Substitutions in a helical minibinder against a Brassica RNase H type-1 domain-containing protein

This site on an RNase H type-1 domain-containing protein from Brassica mixes exposed phenylalanines and methionines with charged groups, mostly arginines. Covering nonpolar surface is generally favorable, whereas stripping water from a charge is costly unless a partner replaces it, and a binder here meets both situations side by side. All structures and binding outcomes below are computed predictions, and none comes from an experiment.

Target sequence: MLCYVDGAWDAITRNCGTDGIFSGEGSRAYPDPISDSRRFVSSALMAECLAIRSAVMYAASLNIKSLVILSDSQSLVKLLKERGSVPALFGILFDIYHFSLLFDVIFFSYVPCLSNVMADSVAKLALSLLNLTSSNGV

Starting binder, 74 residues: MESLEELLEAARRLRDASRSLPPEIRRRFDDFYDYMREEARKARSPEEREEVFQELRQQFSDASATFARALLRA

Each design is made from, and compared with, the best design so far, called the parent. Target residues are labelled as such, and all others belong to the binder.

(1) The Q58M variant is predicted to bind much more strongly. In helix 3, both glutamine and methionine lie against target R38 and F40. Since the partners are unchanged, the gain plausibly comes from replacing a polar amide with a flexible thioether, which better suits an aromatic ring and the hydrocarbon stem of an arginine. This design becomes the parent.

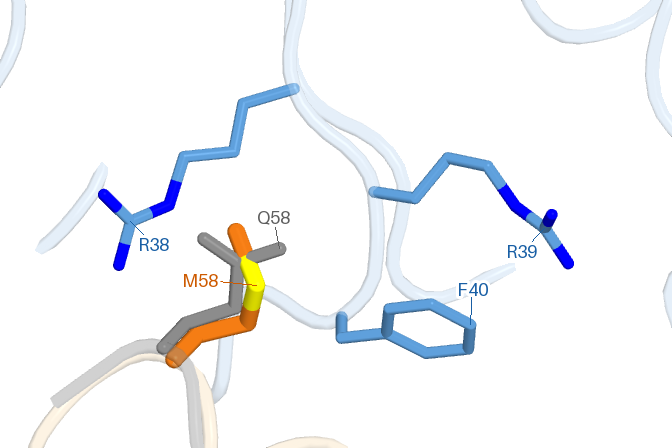
Q58M, with the old side chain in gray, the new one in orange, and target R38, R39 and F40 in blue. Each close-up shows one of several predicted models, with close polar atoms joined by dashes; the text goes by what most predictions agree on, which may be fewer bonds.

(2) Applied to this parent, R69A is predicted to be highly detrimental to binding. R69, late in helix 3, forms a salt bridge with target D95 and rests against target H98 and F99, whereas alanine keeps no lasting contact. The binder also shifts: E55 and Q59 lose packing, and a few contacts form elsewhere. The long cationic side chain appears to anchor this end of the helix, and R69 is retained.

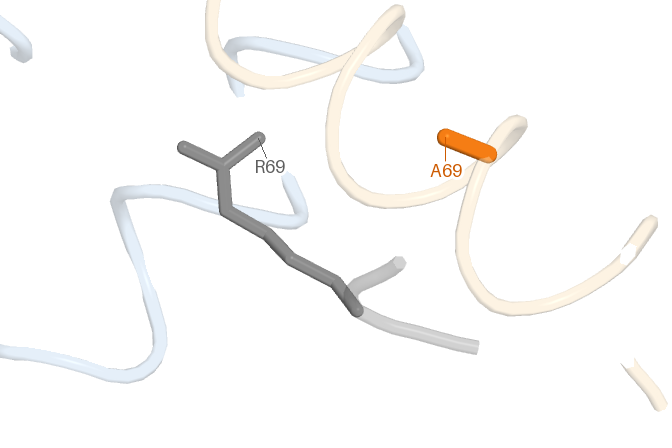
R69A, with the old binder laid onto the new pose and no target residue near enough to draw.

(3) E55K is expected to weaken binding sharply. In helix 3, E55 pairs with target R14 and lies against the target loop residues F40 and S42. With lysine, the binder cannot be placed reliably, so its contacts are unknown. Turning an attraction to the arginine into a repulsion is a likely cause. The parent stands.

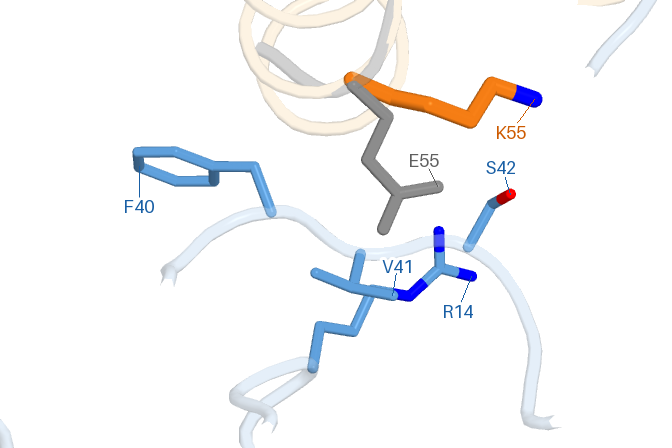
E55K with target R14, F40, V41 and S42.

(4) E55S, when placed in the parent, shifts predicted binding very unfavorably. Serine forms hydrogen bonds to target R14 and the backbone of target F40, but gives up the salt bridge and the loop packing. Avoiding a positive charge thus seems insufficient, as a short neutral donor replaces neither the charge nor the reach of glutamate. E55 stays.

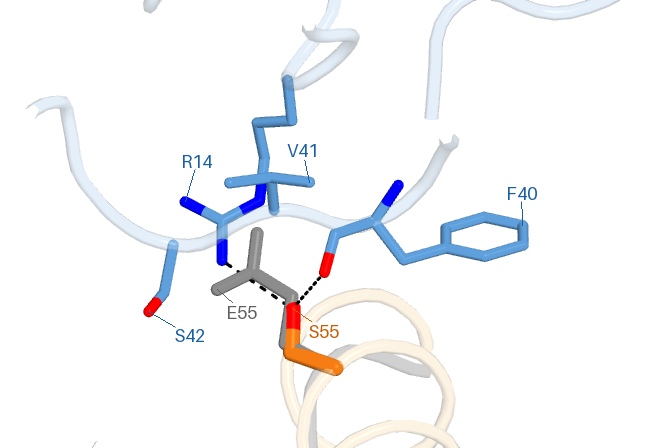
E55S with target R14, F40, V41 and S42.

(5) The T66S variant is expected to bind more strongly. T66, in helix 3, touches target F90 and F94 and forms a hydrogen bond to the backbone of target G91. Serine loses the contact with target F90, keeps the others and adds a hydrogen bond to target D95. Removing the methyl group may free the hydroxyl to serve both polar partners. The substitution is carried forward with Q58M.

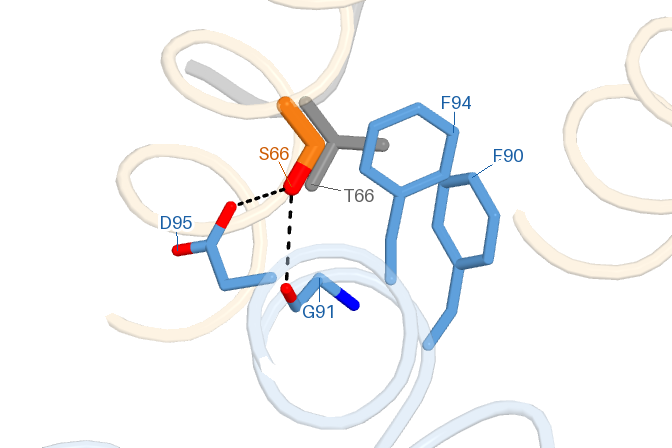
T66S among target F90, G91, F94 and D95.

(6) R73N is predicted to be neutral for binding. Near the end of helix 3, arginine leans on target H98, and asparagine forms a hydrogen bond to that residue instead. The two interactions may be of similar worth, or both may matter little at this edge of the site. The substitution is not kept.

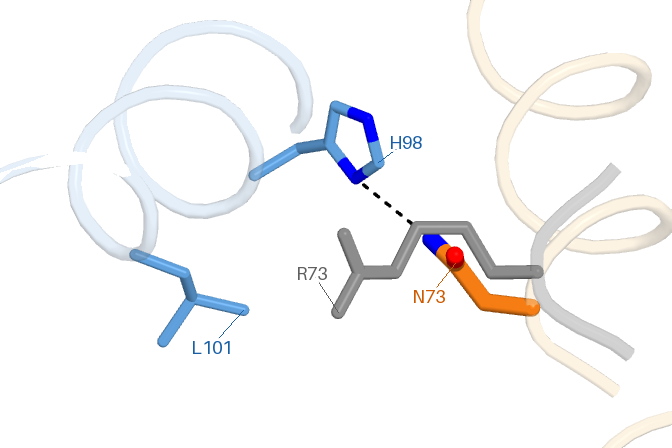
R73N with target H98 and L101.

(7) Q59M is expected to leave binding essentially unchanged. Q59, in helix 3, touches target M46, and methionine also reaches target A88. The same exchange that helps at position 58 brings no clear return here, so its value seems to depend on the surface being covered. The parent keeps Q59.

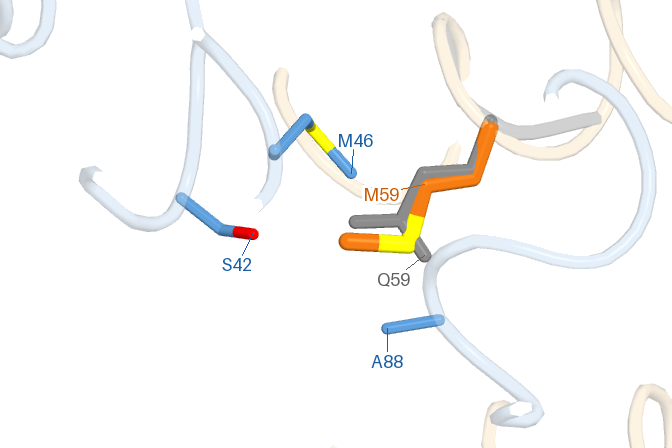
Q59M with target S42, M46 and A88.

(8) E51D, when placed in the parent, leaves modelled binding about where it was. Early in helix 3, aspartate preserves the salt bridge that glutamate makes with target R14, and adds packing and a backbone hydrogen bond to that arginine. The extra contacts yield no evident gain, perhaps because water competes for them. E51 remains.

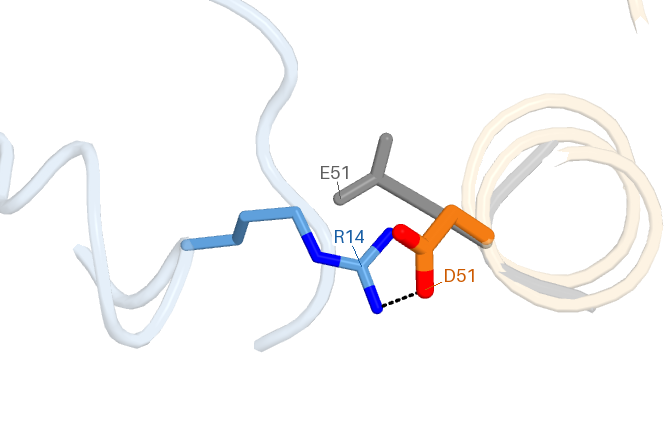
E51D beside target R14.

(9) The variant carrying Q54R and S66V, both in helix 3, is predicted to bind less strongly. R54 maintains glutamine's contact with target F40 but brings a positive charge close to target R39. V66 sits against target G91 and F94, without the hydroxyl that bonded to target G91 and D95. R28, A70 and R73 also lose contacts. Repulsion and lost hydrogen bonds are both plausible causes and cannot be separated. Neither substitution is kept.

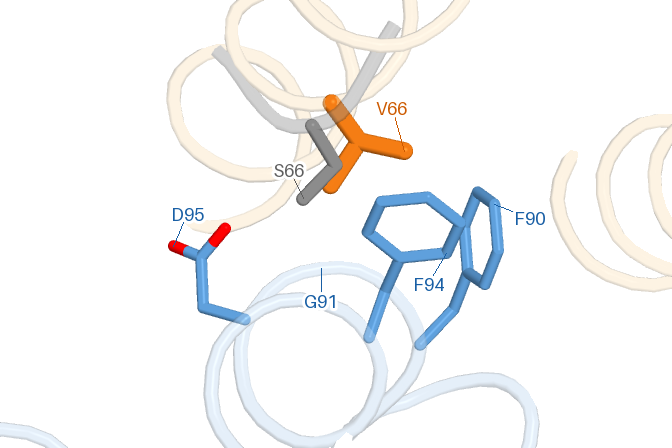
S66V among target F90, G91, F94 and D95.

(10) Applied together, E55K and A70Q are predicted to be highly detrimental to binding. In the parent's helix 3, E55 pairs with target R14 and A70 touches target F94, but the variant has no dependable placement on the target. E55K alone has this effect in design 3, so it could account for the loss, and the effect of A70Q is unknown. Both are discarded.

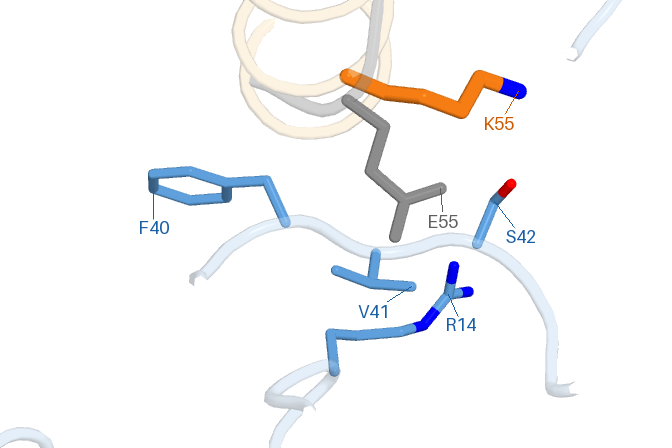
E55K in the double variant, with target R14, F40, V41 and S42.

(11) D31F is expected to weaken binding greatly. D31, in helix 2, only grazes target P87, and phenylalanine finds no stable partner. R28 meanwhile loses its hydrogen bond to the backbone of target R83 and its contact with target S85. These small changes do not explain so large a loss. The parent retains D31.

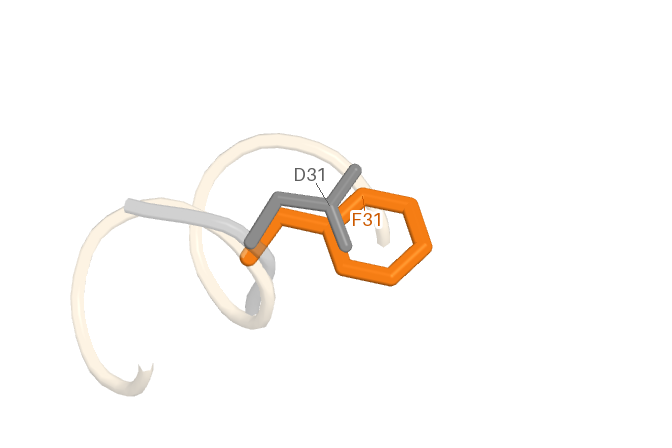
D31F, with no target residue near enough to draw.

(12) E51K, when placed in the parent, leaves predicted binding roughly where it was. The salt bridge with target R14 gives way to two neighboring positive charges, apparently at little cost. Set against design 3, this suggests that the two glutamates facing that arginine are unequal, with E55 contributing far more. The substitution is not carried forward.

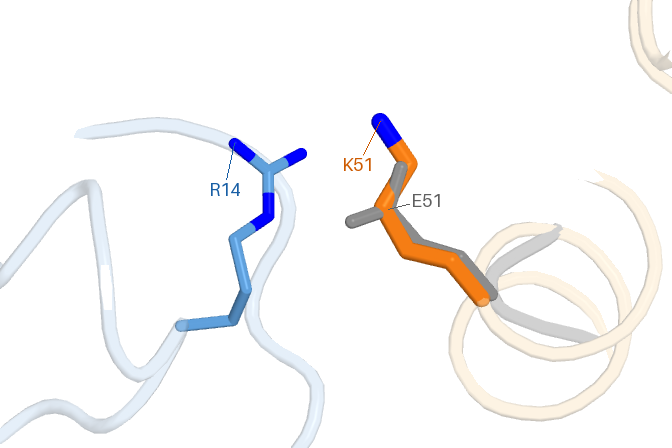
E51K beside target R14.

(13) The variant carrying Q54E and R69L, both in helix 3, is expected to bind less strongly. Position 54 still touches target F40. L69 retains contact with target H98 but loses target F99 and the salt bridge to target D95, while E55 and Q59 gain hydrogen bonds to target S42. Loss of the arginine would fit design 2 as an explanation, although Q54E may also contribute. The parent is unchanged.

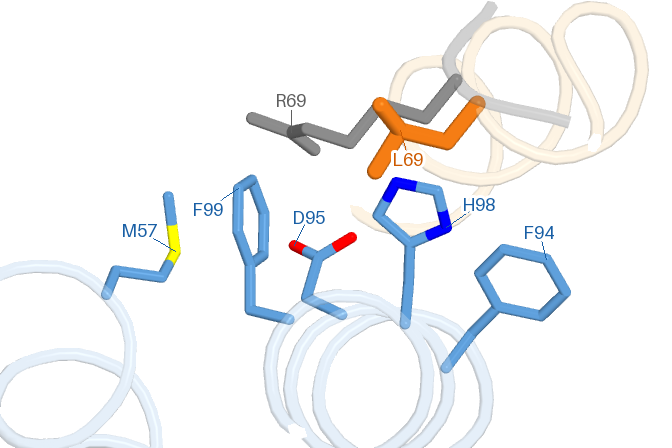
R69L with target M57, F94, D95, H98 and F99.

(14) E55F is predicted to be detrimental to binding. Phenylalanine forfeits the salt bridge but spreads across target R14, F40, V41 and S42. Elsewhere, R69 comes close to target M57 and the like-charged target R53, and R28 leaves target S85. The loss is smaller than with serine or lysine in an earlier parent, which suggests that neutral bulk partly compensates for the missing carboxylate. E55 is retained.

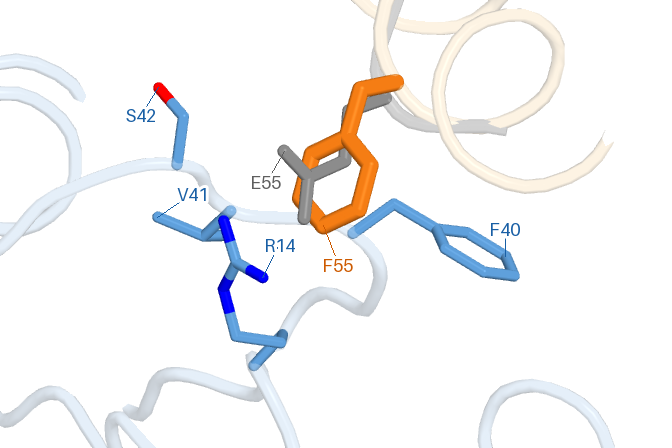
E55F with target R14, F40, V41 and S42.

(15) R28G and R73S together are expected to strengthen binding. R28, in helix 2, forms a hydrogen bond to the backbone of target R83 and lies against target S85 and F90, whereas glycine merely brushes target F90. In helix 3, S73 keeps only a faint version of arginine's contact with target H98. R69 gains packing against target D95, but the contacts mostly diminish and do not readily explain the result. Removing positive charge may help against an arginine-rich site, though neither substitution can be credited alone. This design becomes the parent.

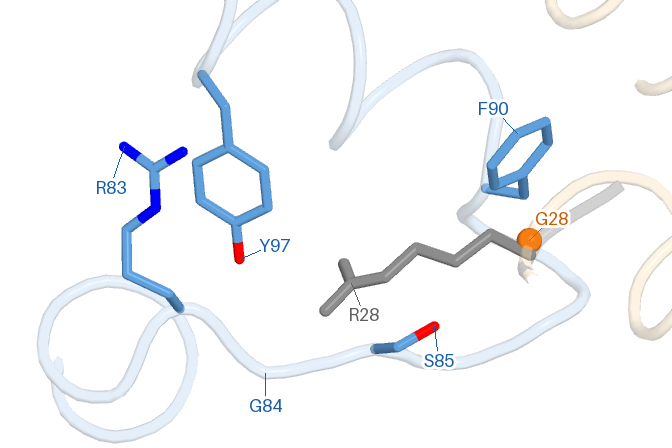
R28G with target R83, G84, S85, F90 and Y97.

(16) V52A, when placed in the new parent, leaves computed binding about where it was. Neither valine nor alanine at this helix 3 position makes persistent contact with the target, so trimming the side chain presumably leaves the interface undisturbed. V52 stays.

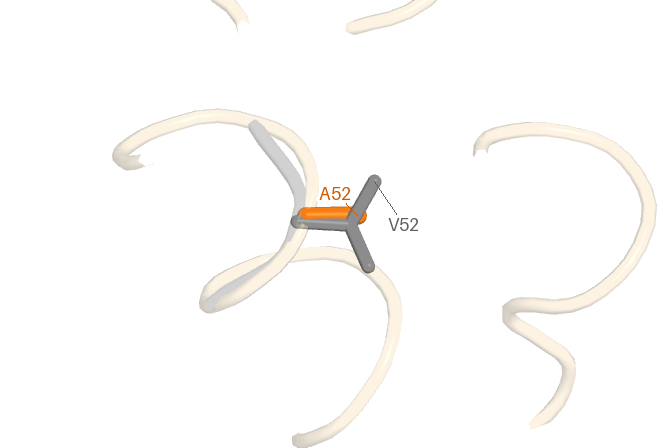
V52A, with no target residue near enough to draw.

The best design overall is design 15, which carries R28G, Q58M, T66S and R73S. It is predicted to bind far better than the starting binder, and its interface is modelled with confidence.

Final sequence: MESLEELLEAARRLRDASRSLPPEIRRGFDDFYDYMREEARKARSPEEREEVFQELRMQFSDASASFARALLSA

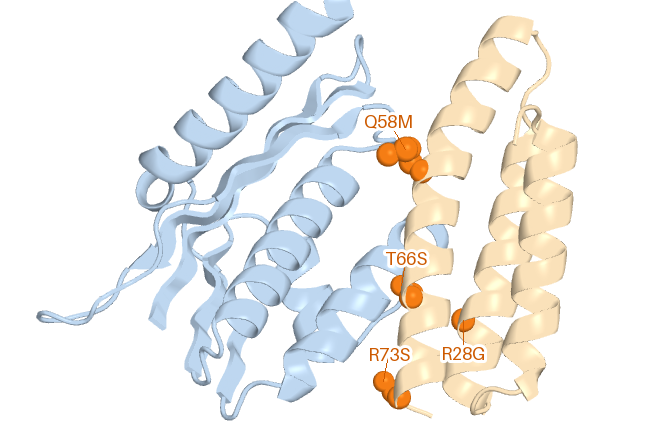
The final complex, with the target in pale blue, the binder in pale orange and the side chains that differ from the start as orange spheres.

The predictions favor an interface carried by helix 3: glutamate at 55 to pair with target R14 and cover the adjacent loop, methionine at 58 against target R38 and F40, a small hydroxyl side chain at 66 for target G91 and D95, and arginine at 69 spanning target D95, H98 and F99. In the model, D62 also bridges target R38 and R53, while F29, F32 and A63 gather around target F90, although no substitution tests these positions.

Position 51 tolerates either charge, position 59 accepts glutamine or methionine, and small residues at 28 and 73 are favored as a pair. The predictions disfavor lysine, serine or phenylalanine at 55, alanine at 69 and phenylalanine at 31, as well as the combinations Q54R with S66V and Q54E with R69L.